Scientist: The target is FAS-associated death domain protein from Artiodactyla: MDPFLLLLHSVSTGLSSSELTELKFLCQSRVGKRKLERVQSGLDLFSVLLEQNELSSEHTVLLRELLVSLRRQDLLRRLDDFEAGAAGGAAPEERDLRAAFDIICDNVGKDWRRLARQLKVSDAKIDAIEEKYPRNLAEQVRESLRVWRNSRKEDAAVSHLVGALRACRLNLVADLVEEDQQARARQSQSERGGDPAPLESRNLNAPTSRASS

The starting binder is a nanobody: QVQLVESGGGLVQAGGSLRLSCAASGRTDSVDSMGWYRQAPGKQRELVAAISRRGTPYYGDFVKGRFTISRGNAKNTVYLQMNSLSVEDTAVYYCAATRPTPSSFLLVMLGEADYWGQGTQVTVSS

Predicted complex (target, then binder):
């Protein structure tokens, strides 16, 4: 079973009808009115977003933004777990980059163009991003980081982001990224100690109906 | 009110081929995505293949190019061409279908289809 599909189904099941209504309003700029009228579940909405390439197993930023808007920490944790599992199959650097992006998107604000130039995103791409997301600094930042990430591929590293942030005199944001990386490094060591977590299915310690059935 | 009827099952030797058919009847304008599931004795039901209303297929990992799902012209019939059959393919094969919703294709892939057939037995002998 596709883990991303299981995540989308799990999130959909956890949404209330009022929360779905709120998500539909938040997606009005991305999804045509007629398609939204047919949406009656979270999975319906996610199916439309998948079809439009606004959402994929490799691009979960929109889903995170939607869940943040709903203040659903429990669903955000399920997304975190999916992303950690995907990163567990991928290099740890991908997990770390994702975390750094979130901090930068939340904190860079109007300085995003200067940061993008420091990351060697072309002026043509910067202008296109600004026109695609007018008056939406968070999305402008996210898109610029995504463009940088795609251009650097395997060479994209959090150290490059920290260096660029400091070159732009965004030292507070750089400090936040570094502090988070240190915390994740400590957390990673703790999780490695419990690495056989996939054995939880084997650890049905509910007395396993052990002959007591 | 949709009924799904499978046909084309039977006994076949390993390496052989078989073509399953599933016809929807009743309110067939209420049929969108369709698919095939299978269940061997003692195992959980697993996705074989799914097909969207527009004809986009999706295959379970074990298929490995051996099976092909397709739809009939009227879109209320689905077929499964099974080639290079092995003993591990022995199972009851079930047809599944969903109502027209934006998530119809995902629902059939998740095993949450609205309509299910009674199944047809496929037995592969060595």

Where do they meet?

Colleague: On a largely helical surface, where the target's hydrophobic Leu5 and Leu43 lie alongside His9, Arg38, Asp44, Ser47 and Glu51. Numbering is sequential along each chain. All structures and outcomes here are computed predictions, not measurements.

Scientist: With the starting design as the reference, take Arg54 to His in CDR2 and Ser103 to Pro in CDR3. Arg54 forms a salt bridge with target Glu51, while Ser103 touches target Leu43 and hydrogen-bonds to Asp44.

Colleague: The pair is predicted to be very damaging, with no reliable binding pose. Proline lacks both a hydroxyl and a backbone NH, which may matter, but either substitution could be responsible.

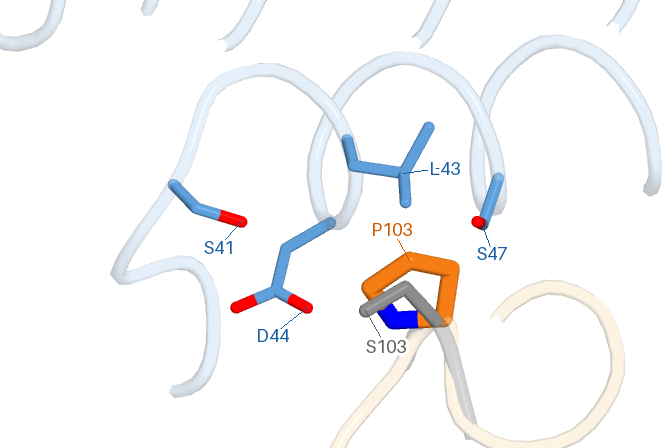
Ser103 to Pro is overlaid on the earlier pose, old side chain gray and new orange, with target residues including Leu43 and Asp44 in blue. These views use one predicted model apiece and draw its polar contacts as dashes; the text follows the consensus of the predictions, so the two can differ.

Scientist: What about Ser103 to Thr with Leu110 to Ile? Leu110, also in CDR3, rests against target Leu5 and His9.

Colleague: That mutant ranks far worse and cannot be placed with confidence. Both new side chains branch near the backbone, which might distort the loop.

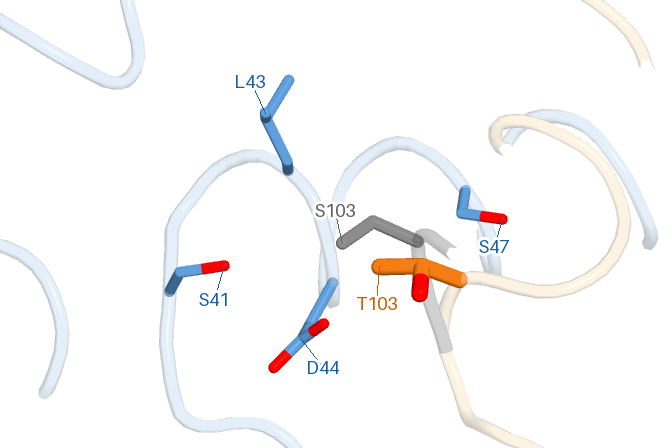
Ser103 to Thr is shown near target Leu43, Asp44 and Ser47.

Scientist: And Pro102 to Lys with Leu110 to Thr? The CDR3 proline lies against target Arg38 and Asp44.

Colleague: This is expected to be a much weaker binder, with an uncertain pose. Lysine may repel target Arg38, and threonine offers less hydrophobic surface.

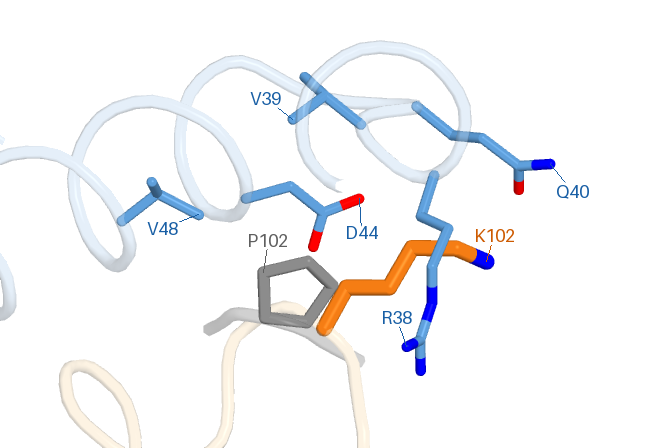
Pro102 to Lys is shown near target Arg38 and Asp44.

Scientist: In CDR3, Leu106 contacts target Leu5, Leu43 and Ser47, and Met109 touches Leu5. How do Leu106 to Trp and Met109 to Phe fare?

Colleague: Together they are predicted to be very harmful. No convincing complex emerges, perhaps because the rings crowd the patch.

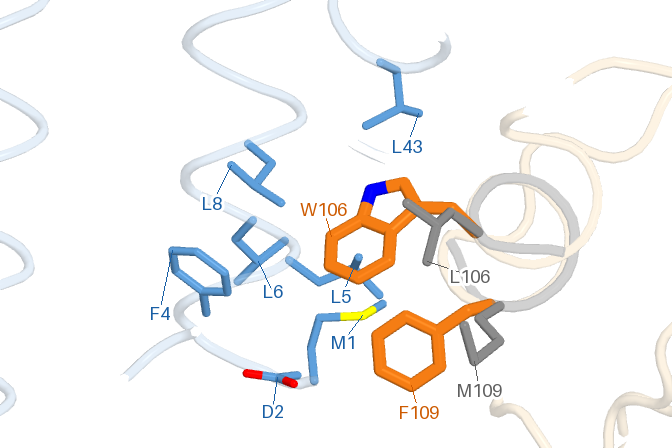
Leu106 to Trp and Met109 to Phe are overlaid on the earlier pose near target Leu5, Leu8 and Leu43.

Scientist: Consider Pro100 to Glu with Ser103 to Lys. Pro100, in CDR3, only grazes target Arg38.

Colleague: They are predicted to be tolerated, ranking about level, so the reference stays. In a shifted pose, Glu100 forms a salt bridge with target Arg38, and CDR2 gains contacts with Glu51. Lys103 keeps target Leu43 but loses Asp44, and the binder's Leu106, Leu107 and Leu110 lose some packing. Gains and losses plausibly cancel.

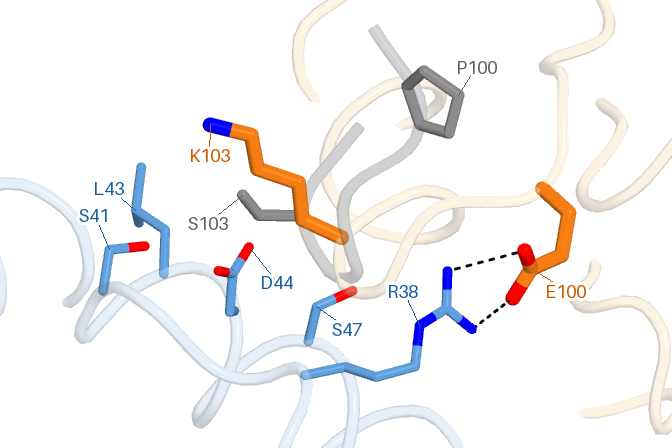
Ser103 to Lys and Pro100 to Glu are shown with target Arg38, Leu43 and Asp44.

Scientist: What of Ser30 to Glu with Met109 to Gln? Ser30, in CDR1, has no lasting target contact.

Colleague: The mutant ranks far worse, without a dependable pose. Polar glutamine may be a poor partner for target Leu5.

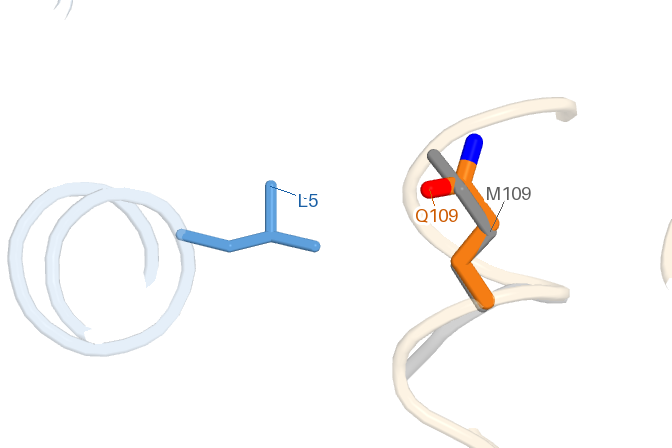
Met109 to Gln is overlaid on the earlier pose beside target Leu5.

Scientist: Suppose we combine Pro102 to His, by target Arg38 and Asp44, and Leu110 to Val, by Leu5 and His9.

Colleague: Much weaker binding is expected, and the placement is unresolved. The loop may miss proline's rigidity, leucine's reach, or both.

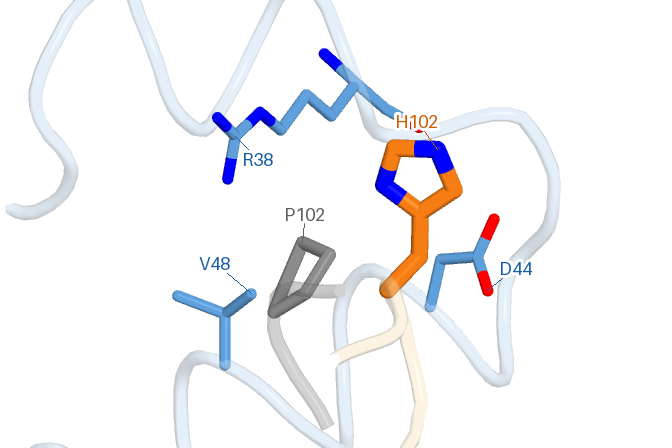
Pro102 to His is shown with target Arg38, Asp44 and Val48.

Scientist: And Ser103 to Tyr with Leu106 to Ile? Both original residues touch target Leu43.

Colleague: That combination is predicted to be severely damaging, leaving no trustworthy pose. Tyrosine may be too bulky beside target Asp44, though the two effects are not separated.

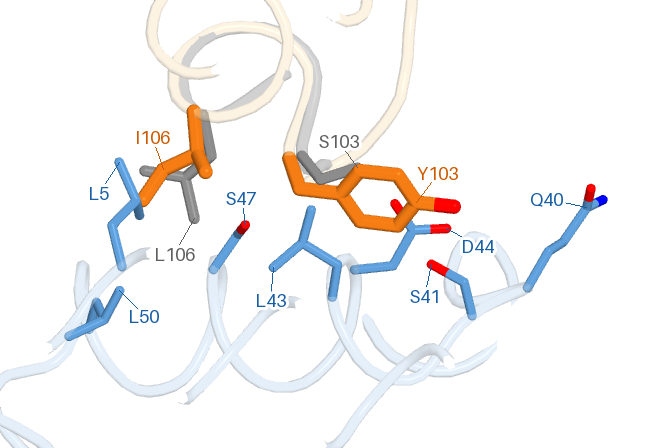
Leu106 to Ile and Ser103 to Tyr are overlaid on the earlier pose near target Leu43, Asp44 and Ser47.

Scientist: How about Pro102 to Glu, against target Arg38 and Asp44, with Leu106 to Thr, against Leu5, Leu43 and Ser47?

Colleague: It ranks far worse, and its contacts cannot be read reliably. Glutamate might repel target Asp44, while threonine would cover the leucines poorly.

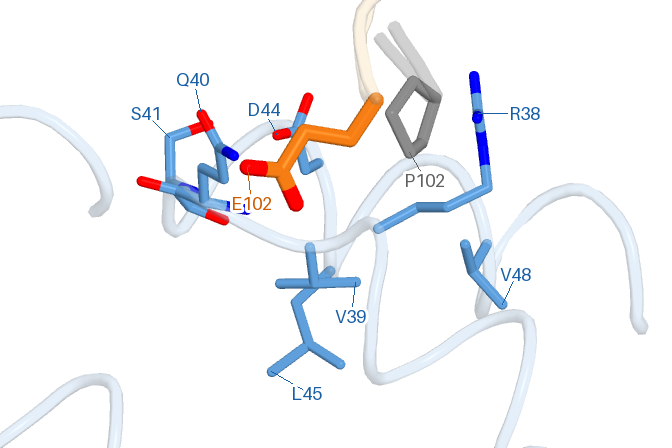
Pro102 to Glu is overlaid on the earlier pose near target Arg38 and Asp44.

Scientist: Take Ser30 to Glu with Ser33 to Ala. Neither CDR1 serine touches the target consistently.

Colleague: These are predicted to be harmless but bring no gain, so the reference stands. Neither new residue makes a lasting contact. This suggests that Met109 to Gln caused the drop when paired with Ser30 to Glu.

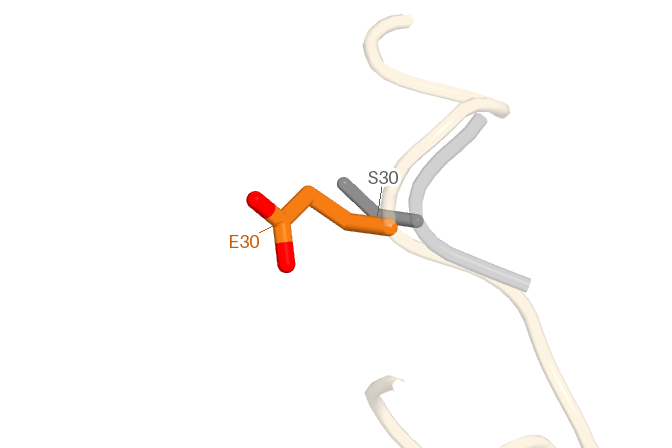
Ser30 to Glu is shown with no target residue close enough to draw.

Scientist: What about Phe105 to Tyr with Met109 to Leu? Phe105, in CDR3, has no stable target partner, and Met109 leans on target Leu5.

Colleague: The pair is predicted to be advantageous, and this mutant becomes the reference. The pose shifts, yet Leu109 still touches target Leu5 and Tyr105 has no consistent partner, so these contacts do not explain the gain.

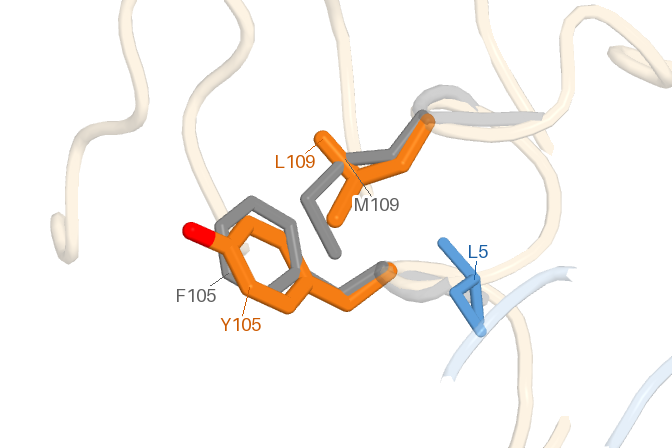
Met109 to Leu and Phe105 to Tyr are shown with target Leu5, the old binder overlaid on the new pose.

Scientist: From there, consider Arg54 to Ser with Leu106 to Ile. Arg54 now lacks a lasting contact, while Leu106 still meets target Leu5, Leu43 and Ser47.

Colleague: This is expected to be a much stronger binder, and both substitutions join the reference. The pose moves again. Binder Ser52 and Ser54 hydrogen-bond to target Glu51, and Thr56 to its backbone. Ile106 trades target Leu5 for Leu8 and Leu50, keeps Leu43 and Ser47, and adds a backbone hydrogen bond to Ser47. Binder Ser103 and Leu107 lose some packing. The small serine may let CDR2 approach while isoleucine settles among the leucines, but neither earns the credit alone.

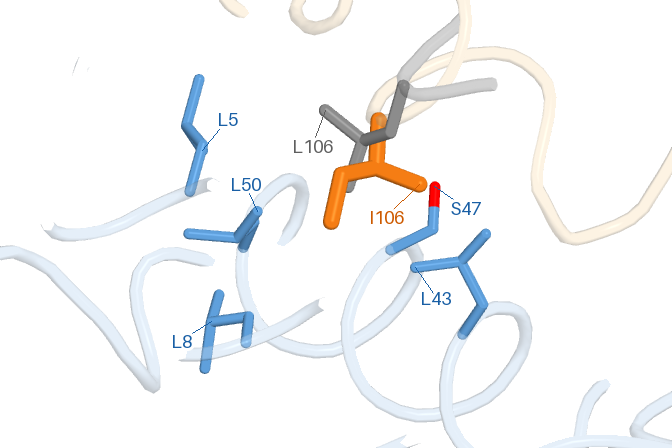
Leu106 to Ile is shown with target Leu5, Leu8, Leu43, Ser47 and Leu50.

Scientist: And Leu109 to Phe with Leu110 to Ser? Both leucines now rest on target Leu5.

Colleague: They are predicted to be very harmful, with no credible pose. The ring may fit badly, or serine may remove needed hydrophobic cover.

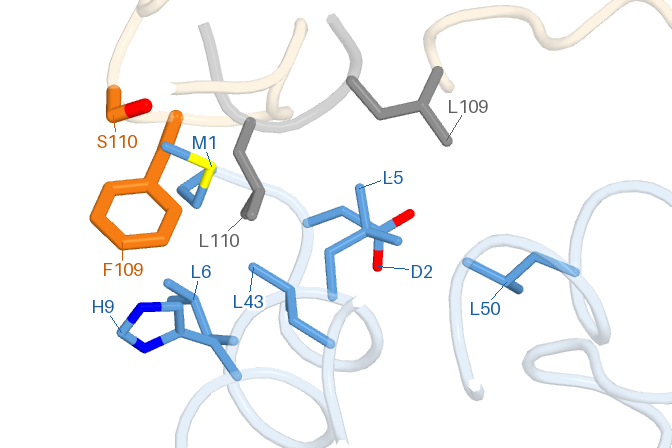
Leu109 to Phe and Leu110 to Ser are overlaid on the earlier pose near target Leu5 and His9.

Scientist: What of Pro102 to Lys with Ser103 to Lys? Pro102 touches target Arg38 and Asp44, with a backbone hydrogen bond to Ser47, and Ser103 hydrogen-bonds to target Asp44.

Colleague: That ranks far worse, with no clear placement. Two long, charged side chains may disrupt this closely fitted stretch, and Glu100, present when Lys103 is tolerated, is absent.

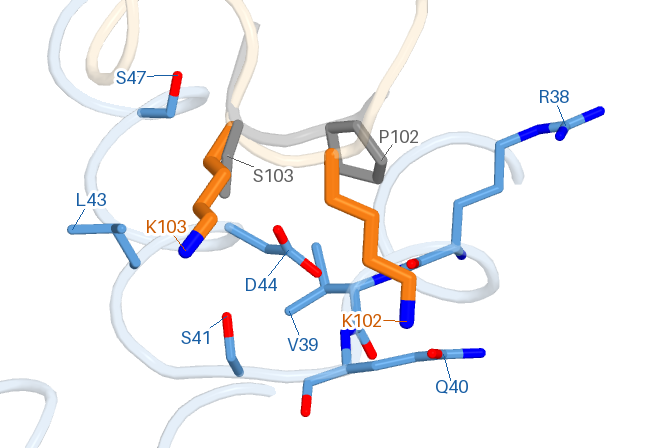
Pro102 to Lys and Ser103 to Lys are overlaid on the earlier pose near target Arg38, Asp44 and Ser47.

Scientist: How do Ser52 to Tyr and Ile106 to Thr fare? Ser52, in CDR2, hydrogen-bonds to target Glu51, and Ile106 sits among target Leu8, Leu43 and Leu50.

Colleague: A much weaker binder is expected, and its pose is doubtful. Tyrosine could crowd Glu51, and threonine brings a hydroxyl into hydrophobic surroundings.

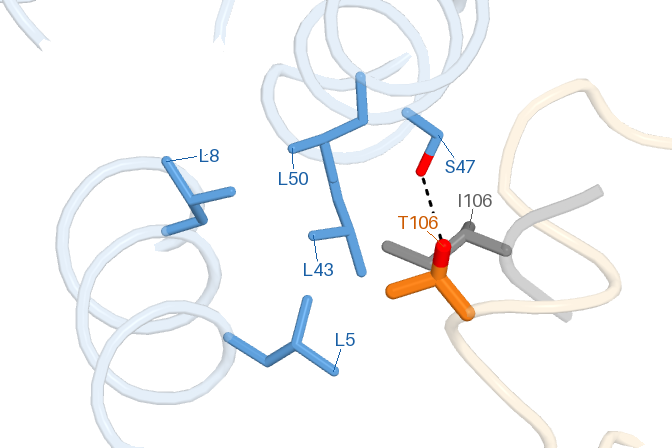
Ile106 to Thr is shown with target Leu8, Leu43 and Leu50.

Scientist: Which design is best overall?

Colleague: The one carrying Arg54 to Ser, Phe105 to Tyr, Leu106 to Ile and Met109 to Leu, which ranks far better than the start and has a confidently predicted interface: QVQLVESGGGLVQAGGSLRLSCAASGRTDSVDSMGWYRQAPGKQRELVAAISRSGTPYYGDFVKGRFTISRGNAKNTVYLQMNSLSVEDTAVYYCAATRPTPSSYILVLLGEADYWGQGTQVTVSS

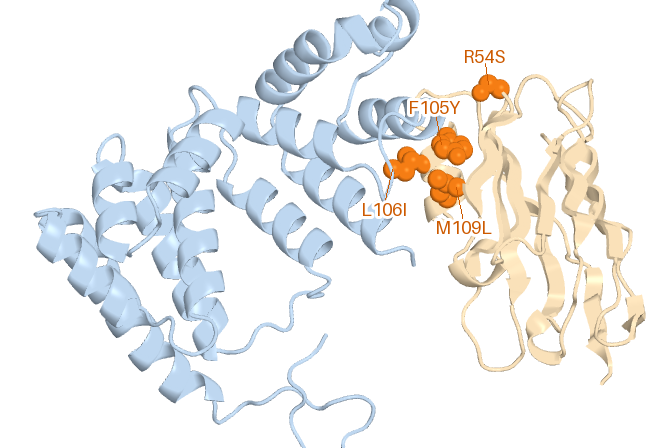
The final complex shows the target in pale blue and the binder in pale orange, with substituted side chains as orange spheres.

Scientist: So what does this target want?

Colleague: The predictions favor aliphatic CDR3 side chains against its leucines: Ile106 on target Leu8, Leu43 and Leu50, and Leu109 and Leu110 on target Leu5. They favor compact Pro102 and Ser103 at target Asp44, and small hydroxyl-bearing Ser52, Ser54 and Thr56 around target Glu51. In the final pose, Tyr105 also meets target Ser47, Leu50 and Glu51, and Tyr58 meets target Asp2 and Leu5. They disfavor replacing Pro102 or Leu110, and aromatic or polar residues at binder positions 106 and 109, although all of that evidence comes from paired substitutions.